The surface in question surrounds the active site of thioredoxin, a small protein that reduces disulfide bonds in other proteins through a pair of cysteines. The sequence comes from Gammaproteobacteria, and the binder is a nanobody of 120 residues.

Target sequence: MTHVTRSDIPVLVDFWAPWCGPCQTMAPAFVQAASMLEPRVRLAKVNTEDEQQLAAQFGIRSIPTLVLFKNGREVARQSGAMGASEIVRWALSRA

The surface mixes several kinds of chemistry. Trp16, Pro18, Trp19, Cys20 and Pro22 lie at or near the active site. Ala55, Ile60 and Ile63 add nonpolar patches, Glu49 and Asp50 bring negative charge, and Arg61 brings positive charge.

Starting nanobody sequence: QVQLQESGGGLVQPGGSLRLSCAASGSSISIYTVGWYRQAPGKQREQVATIGSGGMIYYADSVKGRFTISRDNAKNTVYLQMNSLKPEDTAVYYCNASLYIHGRQVSESWGQGTQVTVSS

Backbone model:
Amino acid sequence: MTHVTRSDIPVLVDFWAPWCGPCQTMAPAFVQAASMLEPRVRLAKVNTEDEQQLAAQFGIRSIPTLVLFKNGREVARQSGAMGASEIVRWALSRA
Amino acid sequence: QVQLQESGGGLVQPGGSLRLSCAASGSSISIYTVGWYRQAPGKQREQVATIGSGGMIYYADSVKGRFTISRDNAKNTVYLQMNSLKPEDTAVYYCNASLYIHGRQVSESWGQGTQVTVSS
């Protein structure tokens, strides 16, 4: 399990679950955002049904939730689905 | 195999409240991801609210702030508290219990549904 503190660049994390419809709908947008943001921002996904302790550690209570980490520290979060352009604009404005 | 029984539906005026119950038998509800779905005539069934086995919650945008899903393991029951009801909330409400193992759905059960009608 990779620590976000080990990243030299910002990390954008998508917290999701298989039963979450908007999470599934956002998945292609998140992939498209990855192609536009990497290597400037690293993107990762966390399945909250698999990683319940990790989700609890970061206080994730609703999904989908995007969290941006910089220098190992959370700098922003956004609950609710976003389109690819919105994800990119949101991430760059907070990075 | 879990069996589900919905209750609490009925006729209510706009702005009113109802609490739906999804009582489980045959297995403990605590290990299941439980969701409320609704289907109005001529429309596709939609996810309304879901509570994961680990406590993660989802609400549809149309009900966020008005509906609350909760789990009572002692009563083996999941509730949907529905406040500030609108005519567009009129539908048959179904409870679904799904078991996820290593992030994969391995079983699913549906209740028979309970009618909610919001009309003046």
């Amino acid at each position: 399990m990779t620590h976000v503190t080990r990243s030299d660049i910002p990390v954008l994390v998508d917290f999701w679950a298989p039963w979450c419809g908007p999470c599934q709908t956002m998945a292609p947008a998140f992939v498209q955002a990855a192609s536009m943001l990497e290597p400037r921002v690293r993107l990762a996904k966390v399945n909250t049904e698999d990683e319940q302790q990790l989700a609890a550690q970061f206080g994730i209570r609703s999904i989908p939730t995007l969290v941006l980490f910089k220098n190992g520290r959370e700098v922003a979060r956004q609950s609710g689905a976003m389109g690819a352009s919105e994800i990119v604009r949101w991430a760059l404005s907070r990075a | 195999q879990v069996q589900l029984q919905e209750s609490g539906g009925g006729l209510v005026q706009p702005g009113g409240s109802l609490r739906l119950s999804c009582a489980a038998s045959g297995s403990s509800i605590s290990i299941y991801t439980v969701g409320w779905y609704r289907q109005a005539p001529g429309k596709q069934r939609e996810q309304v609210a879901t509570i994961g086995s680990g406590g993660m919650i989802y609400y549809a945008d149309s009900v966020k702030g008005r509906f609350t899903i909760s789990r009572d393991n002692a009563k083996n029951t999941v509730y949907l508290q529905m406040n500030s009801l609108k005519p567009e909330d009129t539908a048959v409400y179904y409870c679904n219990a799904s078991l996820y193992i290593h992030g994969r759905q391995v079983s699913e059960s549906w209740g028979q549904g309970t009618q909610v009608t919001v009309s003046s």

Residues are numbered sequentially along each chain, not by an antibody scheme. The edits fall in the three binding loops, CDR1, CDR2 and CDR3. Every structure and every binding outcome here is computed, and none has been measured. The starting design, our first baseline, has no confidently predicted placement on the target.

## Mutant 1: Tyr100 to Lys, Gly103 to Ser

Problem: Two CDR3 positions change together. Tyr100 to Lys swaps an aromatic ring for a flexible positive charge, and Gly103 to Ser adds a small polar side chain. Does the pair help?

Solution: The mutant is predicted to weaken binding, so the baseline stays. Neither design is placed confidently, so contacts cannot explain the result, and the two mutations cannot be separated.

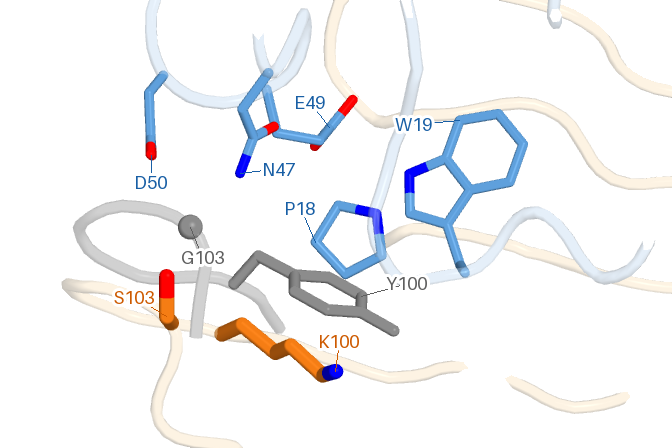
Tyr100 to Lys and Gly103 to Ser, with the old side chain in gray, the new one in orange, and target residues including Pro18, Trp19 and Asp50 in blue. Dashes in these pictures mark polar contacts in a single prediction; the text counts only contacts that most of the models share.

## Mutant 2: Gly103 to Arg

Problem: The same CDR3 glycine now becomes arginine, alone. What might a long, charged side chain do here?

Solution: It outperforms the baseline in silico and becomes the new one. Gly103 had no confident contact to compare, whereas Arg103 lies against the target's Trp16. A likely reason is that arginine is long enough to cover an aromatic ring, which glycine, lacking a side chain, cannot do.

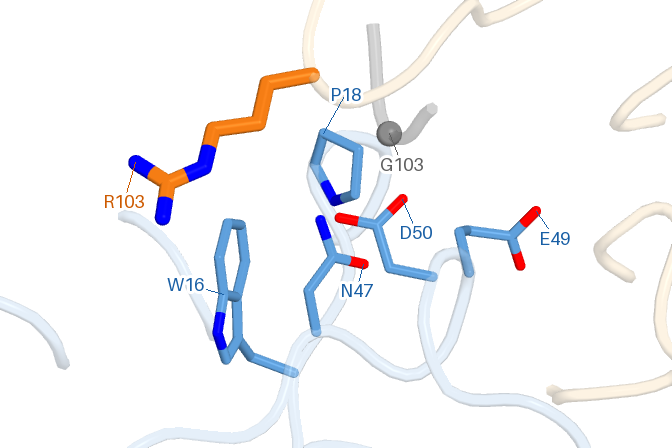
Gly103 to Arg, drawn with target residues Trp16, Pro18, Asn47, Glu49 and Asp50.

## Mutant 3: Met56 to Asp, Tyr100 to Phe

Problem: In CDR2, Met56 to Asp trades a nonpolar side chain for a charged one. In CDR3, Tyr100 to Phe removes only a hydroxyl. What does the pair do?

Solution: The mutant underperforms in silico, and Arg103 carries on in the unchanged baseline. There, Met56 covers Trp19, Thr48, Ile60, Arg61, Ser62 and Ile63, while Tyr100 sits against Pro18 and Trp19. The mutant has no reliable pose. Aspartate probably suits the largely nonpolar surroundings of Met56 poorly, but phenylalanine's share is unknown.

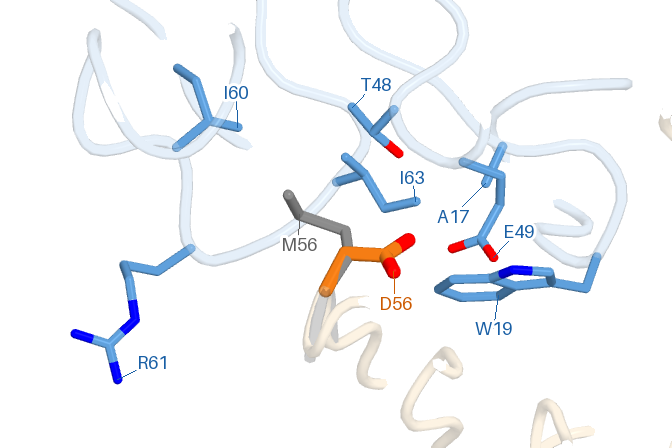
Met56 to Asp, laid onto the earlier design's pose, near target residues Trp19, Thr48, Ile60, Arg61 and Ile63.

## Mutant 4: Gly52 to Pro, Gly54 to Ala, Ile57 to Gly

Problem: Three CDR2 mutations arrive at once: a rigid proline, a small alanine, and a glycine replacing a bulky isoleucine. Can the loop accept them?

Solution: Binding is predicted to weaken greatly, and the baseline holds. In it, Gly52 lightly meets Trp19 and Glu49, Gly54 grazes Gln52, and the backbone of Ile57 hydrogen-bonds to the backbones of Arg61 and Ile63. None of this can be traced confidently in the mutant. Proline and glycine may both disturb the loop's backbone, though the trio hides which change matters.

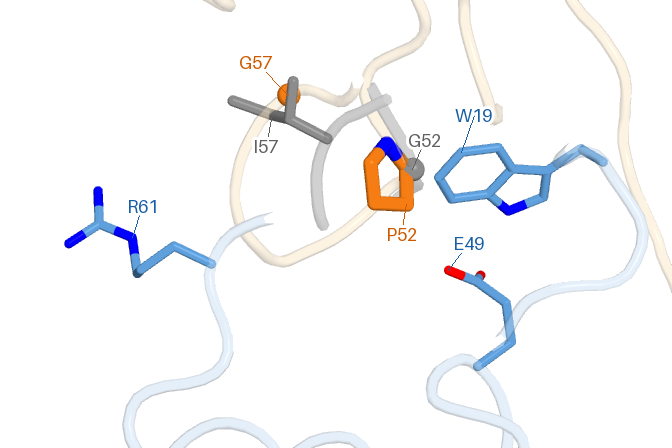
Ile57 to Gly and Gly52 to Pro, laid onto the earlier design's pose, with target residues Trp19, Glu49 and Arg61.

## Mutant 5: Gly52 to Ile, Ile57 to Tyr, His102 to Ile

Problem: Here CDR2 gains bulk at two positions, and CDR3 exchanges a polar histidine for isoleucine. Is more hydrophobic surface useful?

Solution: Not in this combination, which underperforms by a wide margin in silico. The baseline remains, with its slight Gly52 contacts, its Ile57 backbone pairing, and a light touch from His102 to Asp50. The mutant's pose is uncertain. Isoleucine cannot offer Asp50 a polar partner, which may contribute, but no single mutation can be blamed.

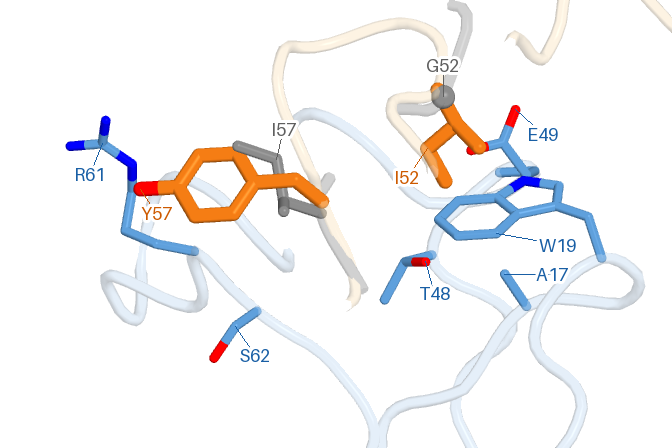
Gly52 to Ile and Ile57 to Tyr, laid onto the earlier design's pose, with target residues including Trp19, Glu49 and Arg61.

## Mutant 6: Thr33 to Ile, Tyr58 to Thr, Tyr100 to Met

Problem: One mutation falls in each binding loop: CDR1 gains a larger nonpolar side chain, while CDR2 and CDR3 each lose a tyrosine. How does the interface respond?

Solution: The mutant is predicted to weaken binding severely, so nothing is carried forward. In the baseline, Thr33 rests on Trp19, Tyr58 on Pro22, and Tyr100 on Pro18 and Trp19. No confident mutant contacts replace them. Losing two aromatic rings may hurt, but the three effects remain tangled.

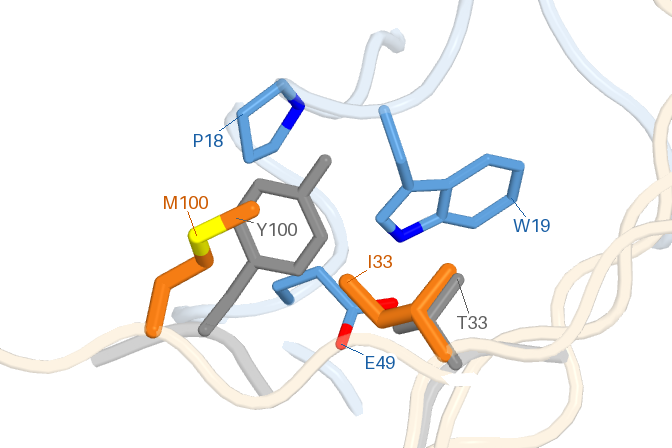
Tyr100 to Met and Thr33 to Ile, laid onto the earlier design's pose, with target residues Pro18, Trp19 and Glu49.

## Mutant 7: Gly52 to Phe, Gly54 to Ser, Ile57 to Val

Problem: CDR2 now receives a large ring at 52, a small polar group at 54, and a conservative trim at 57. Does the gentler change at 57 rescue the set?

Solution: No; the mutant falls far below the baseline in silico, and the baseline is retained. The faint contacts of Gly52 and Gly54 and the Ile57 backbone bonds have no confident counterparts. Phenylalanine may be too bulky for position 52, but the test does not isolate it.

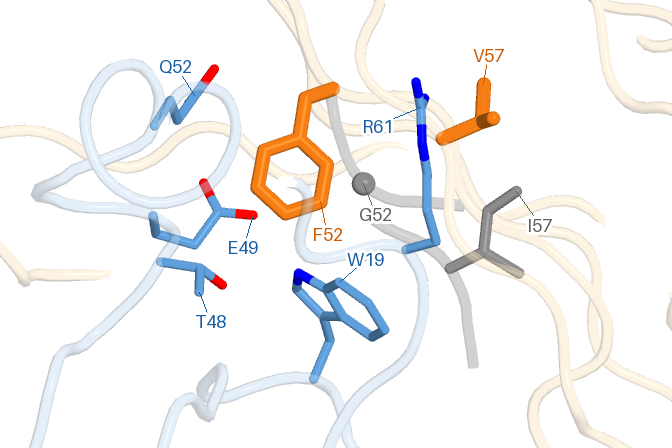
Gly52 to Phe and Ile57 to Val, with target residues Trp19, Thr48, Glu49, Gln52 and Arg61.

## Mutant 8: Gly52 to Val, Arg103 to Gln

Problem: Gly52 in CDR2 becomes a branched nonpolar residue, and Arg103 in CDR3 gives up its charge but stays polar. Is the charge dispensable?

Solution: The pair is predicted to weaken binding, so Arg103 stays in the baseline. Its packing against Trp16 is no longer modelled reliably, nor are the light contacts at 52. Glutamine is shorter and uncharged, a plausible handicap, but valine may share the blame.

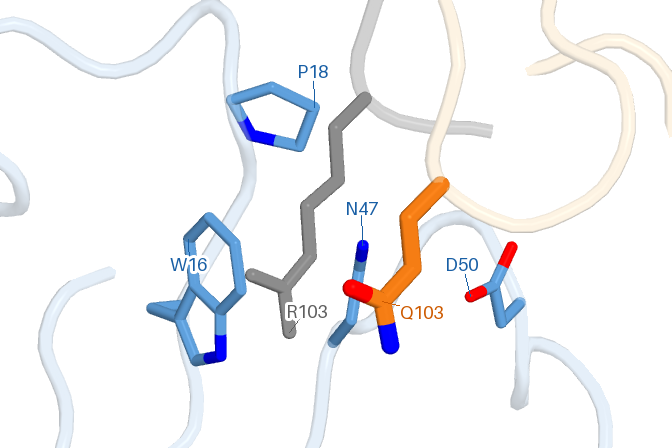
Arg103 to Gln, with target residues Trp16, Pro18, Asn47 and Asp50.

## Mutant 9: Gly52 to Ser, Tyr58 to Asn, Arg103 to Asp

Problem: CDR2 takes on two small polar side chains, and CDR3 reverses a charge. What follows from a more polar interface?

Solution: The mutant underperforms heavily in silico, leaving the baseline in place. Tyr58's contact with Pro22 and Arg103's with Trp16 both lack a confident replacement. Aspartate brings negative charge to a region that already holds Asp50, a possible source of repulsion, though the other mutations could matter equally.

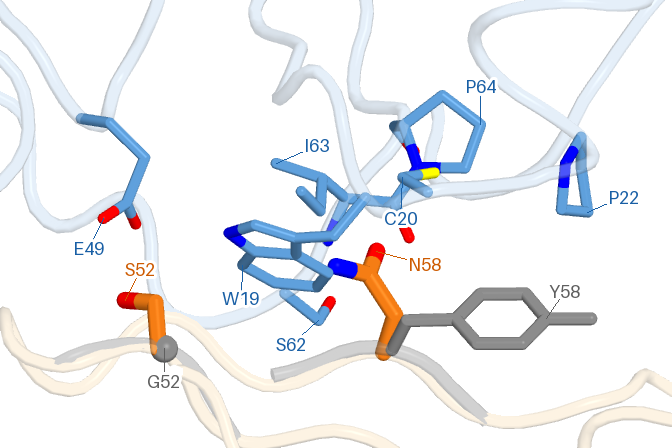
Tyr58 to Asn and Gly52 to Ser, laid onto the earlier design's pose, with target residues including Trp19, Cys20, Pro22 and Ile63.

## Mutant 10: Thr33 to His, Ile57 to Thr

Problem: CDR1 gains a larger polar ring, and CDR2 swaps isoleucine for a more polar branched residue. Are these fair exchanges?

Solution: Binding is predicted to weaken, and both original residues stay. The baseline has Thr33 against Trp19 and Ile57 joined by backbone hydrogen bonds to Arg61 and Ile63; the mutant shows neither with confidence. The contacts do not reveal which change is responsible.

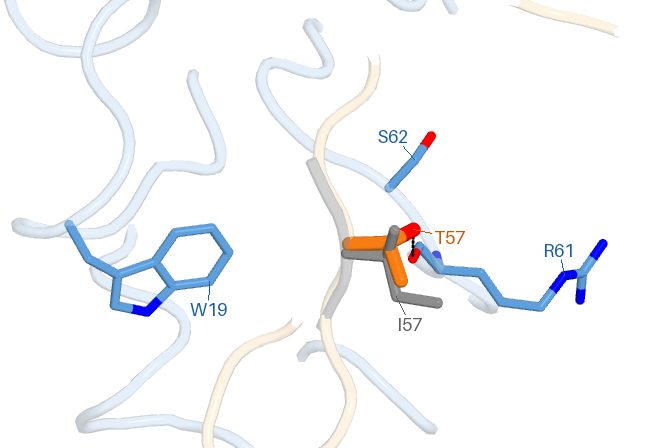
Ile57 to Thr, with target residues Trp19, Arg61 and Ser62.

## Mutant 11: Tyr58 to Ala

Problem: A single CDR2 mutation cuts a large aromatic side chain down to a methyl group. Is that a loss of contact or a relief?

Solution: The mutant far outperforms the baseline in silico and replaces it. Tyr58 lay against Pro22, whereas Ala58 settles against Cys20 and Ile63. A small nonpolar side chain probably fits more closely here than a bulky ring.

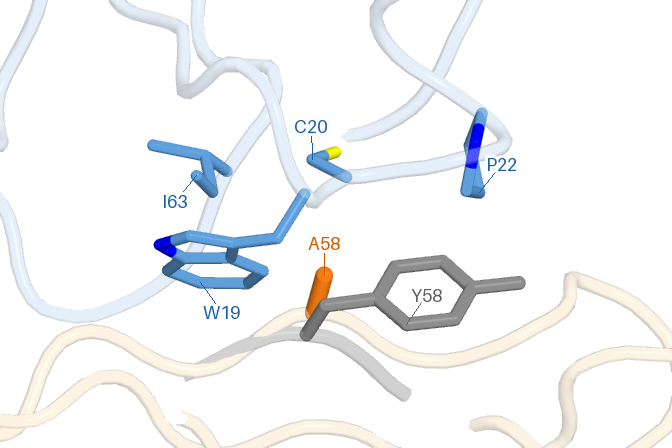
Tyr58 to Ala, with target residues Trp19, Cys20, Pro22 and Ile63.

## Mutant 12: Ala58 to Ser, Tyr100 to Glu, Arg103 to Gln

Problem: The new alanine in CDR2 gains a hydroxyl, while CDR3 exchanges a ring for a negative charge and an arginine for glutamine. Will the interface tolerate it?

Solution: The mutant is predicted to bind far more weakly, so Ala58 and Arg103 remain. In the baseline, Ala58 meets Cys20 and Ile63, Tyr100 covers Pro18 and Trp19, and Arg103 now reaches both Trp16 and Pro18. The mutant offers no trustworthy pose. Glutamate is a poor match for a nonpolar proline and tryptophan, but it is not tested alone.

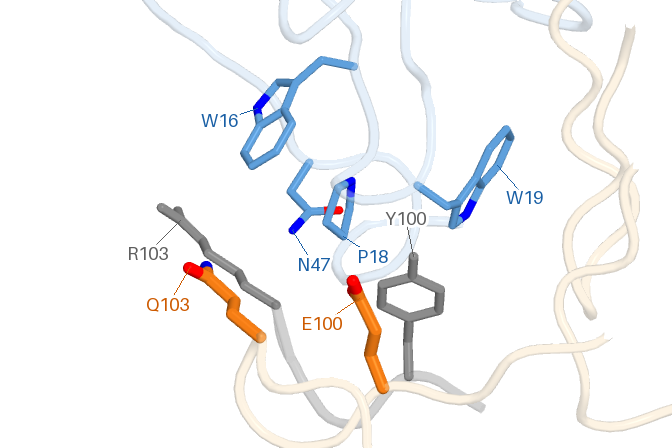
Tyr100 to Glu and Arg103 to Gln, laid onto the earlier design's pose, with target residues Trp16, Pro18, Trp19 and Asn47.

## Mutant 13: Gly52 to Glu, Tyr100 to Ser

Problem: CDR2 acquires a negative charge where there was no side chain, and CDR3 shrinks a tyrosine to serine. What is at stake?

Solution: The pair performs far worse in silico and is dropped. Gly52 sits lightly by Trp19 and Glu49, so a second glutamate may be repelled. Serine also lacks the ring that covers Pro18 and Trp19. With no confident mutant pose, the two effects cannot be weighed.

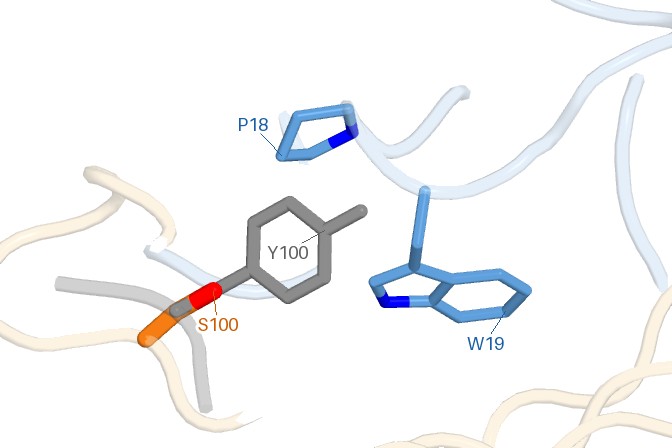
Tyr100 to Ser, laid onto the earlier design's pose, with target residues Pro18 and Trp19.

## Mutant 14: Tyr59 to Trp

Problem: At the edge of CDR2, one aromatic residue replaces another, slightly larger one. Does the extra size count?

Solution: Predicted binding is essentially unchanged, and Tyr59 is kept. Tyr59 only brushes Pro22, while Trp59 also makes marginal contact with Ser62 and Ile63. Meanwhile, Ala58 gains Trp19 but gives up Ile63. These small exchanges may roughly cancel.

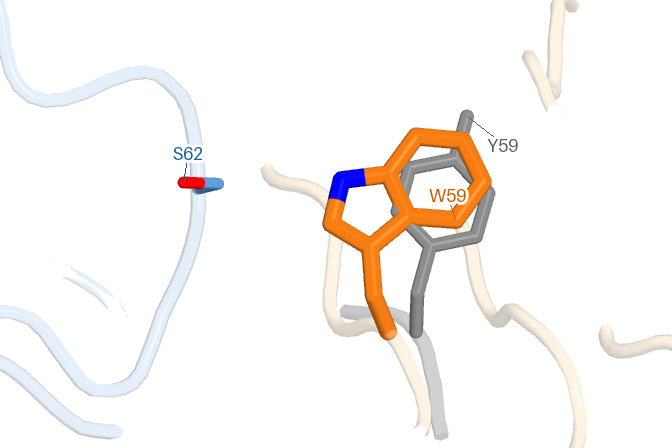
Tyr59 to Trp, with target residue Ser62.

## Mutant 15: Thr33 to Ala, Tyr100 to Trp

Problem: CDR1 loses a hydroxyl, and CDR3 trades tyrosine for the larger tryptophan. Can such modest changes register?

Solution: They do: the mutant is predicted to strengthen binding, and both mutations enter the baseline. Ala33 still meets Trp19, and Trp100 still covers Pro18 and Trp19. Elsewhere, Ser53 gains hydrogen bonds to Glu49 and Gln52, while Met56 loses Ser62. Trp100's larger aromatic surface may help, but the pair shares the credit.

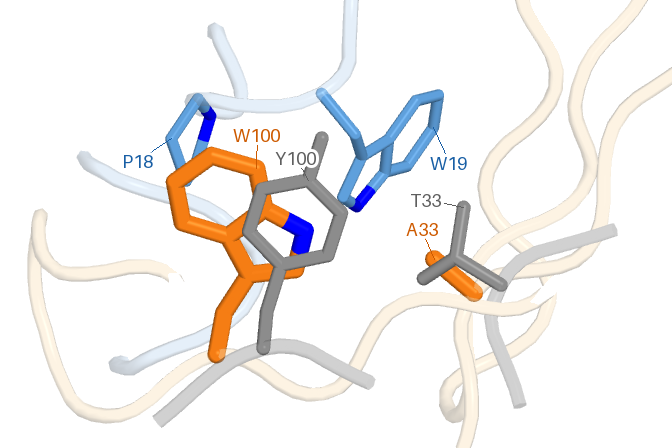
Tyr100 to Trp and Thr33 to Ala, with target residues Pro18 and Trp19.

## Mutant 16: Ser53 to Arg, Gly54 to Tyr, Met56 to Phe

Problem: CDR2 becomes much larger at three positions, gaining a positive charge and two rings. Does added surface outweigh the risk of crowding?

Solution: The mutant outperforms in silico, and all three mutations are carried forward. There is a price: Ser53's hydrogen bonds to Glu49 and Gln52 give way to a light Arg53 contact with Glu49, and His102 loses backbone bonds to Asn47 and Asp50. In return, Tyr54 covers Glu49 and Gln52, where glycine made only slight contact. Phe56 keeps most of methionine's neighbors and adds Gln52, losing Ile63. The broader aromatic contact plausibly compensates, though no mutation is isolated.

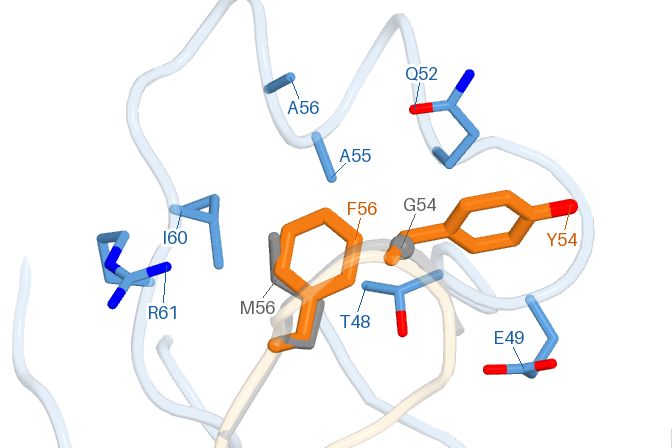
Met56 to Phe and Gly54 to Tyr, with target residues including Thr48, Glu49, Gln52, Ile60 and Arg61.

## Mutant 17: Phe56 to Tyr, Ala58 to Arg

Problem: In CDR2, Phe56 gains a hydroxyl and Ala58 becomes long and charged. Do new polar options improve the fit?

Solution: The mutant is predicted to weaken binding markedly, so Phe56 and Ala58 stay. Tyr56 gains hydrogen bonds to the backbones of Gln52 and Ala56, yet loses Trp19. Arg58 keeps Cys20 and adds Pro22. However, the binder's framework residue Gln47 loses its hydrogen bonds to the backbones of Trp19 and Gly21. Arginine's bulk may disturb this region, but the cause is not isolated.

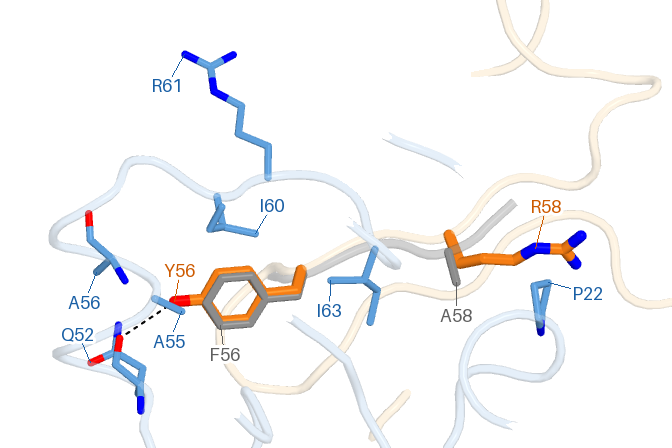
Phe56 to Tyr and Ala58 to Arg, with target residues including Pro22, Gln52, Ala56, Ile60 and Arg61.

## Mutant 18: Gly55 to Asp

Problem: A negative charge appears in CDR2 near the target's Arg61. Does the opposite charge pay off?

Solution: The mutant scarcely differs from the baseline in predicted binding, and Gly55 remains. Both glycine and aspartate touch Arg61 only slightly. The charges are complementary, but the contact is probably too slight to matter.

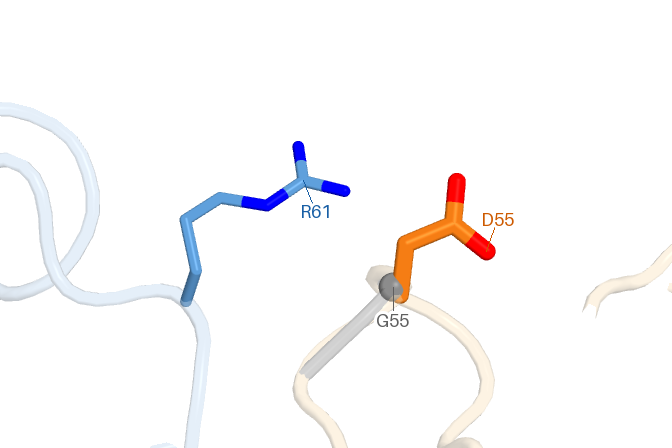
Gly55 to Asp, with target residue Arg61.

## Mutant 19: Tyr54 to Trp

Problem: The CDR2 tyrosine at 54 becomes a larger aromatic residue. Is there more to gain?

Solution: Predicted binding stays level, and Tyr54 is retained. Trp54 still covers Glu49 and Gln52 and adds a hydrogen bond to the backbone of Glu49, but Phe56 loses its contact with Arg61. The gain and loss may offset each other.

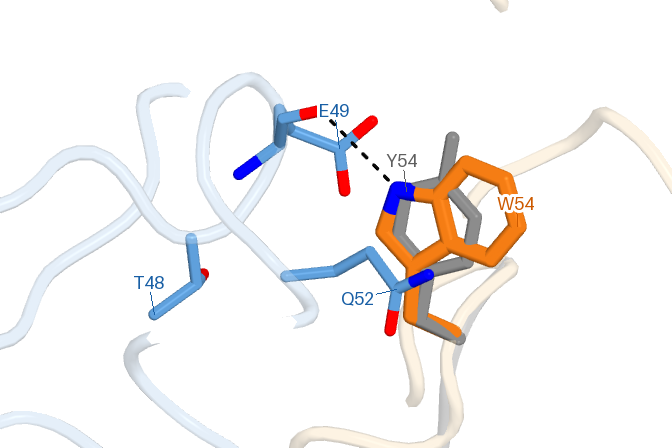
Tyr54 to Trp, with target residues Thr48, Glu49 and Gln52.

## What this target wants from a binder

The overall best is the baseline left standing: the starting design with Thr33 to Ala, Ser53 to Arg, Gly54 to Tyr, Met56 to Phe, Tyr58 to Ala, Tyr100 to Trp and Gly103 to Arg. It is predicted to bind far better than the start, with a confidently modelled interface.

Final nanobody sequence: QVQLQESGGGLVQPGGSLRLSCAASGSSISIYAVGWYRQAPGKQREQVATIGRYGFIAYADSVKGRFTISRDNAKNTVYLQMNSLKPEDTAVYYCNASLWIHRRQVSESWGQGTQVTVSS

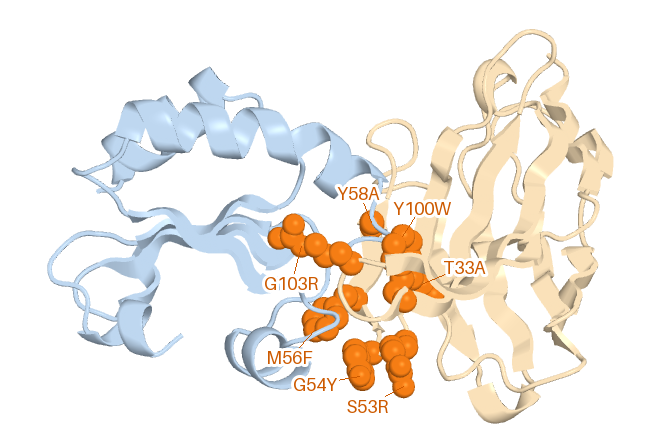
The whole final complex, with the target in pale blue, the binder in pale orange, and side chains that differ from the start as orange spheres.

The predictions favor aromatic, largely nonpolar cover over the active-site surface. At position 100, tyrosine and tryptophan both serve against Pro18 and Trp19, while every set containing another residue there does worse. Position 56 favors a large nonpolar side chain, methionine or phenylalanine; aspartate and tyrosine appear only in losing pairs. Position 54 accepts tyrosine or tryptophan beside Glu49 and Gln52.

Position 58 gives the clearest lesson, because tyrosine to alanine is tested alone: small and nonpolar is best. Serine, threonine, asparagine and arginine all occur in weaker sets. Position 103 favors arginine against Trp16, also shown alone. Alanine suits position 33 in a winning pair, without proof that it drives the gain.

Some positions are better left alone. Every set that replaces Gly52 or Ile57 loses, although neither is tested singly, and Ile57 holds backbone hydrogen bonds to Arg61 and Ile63. Gln47 and His102 also supply polar contacts worth preserving. By contrast, positions 55 and 59 seem to have little influence in the changes tried. The main things to avoid are negative charge against Pro18 and Trp19, bulk at position 58, and reshaping several parts of CDR2 at once without checking each change separately.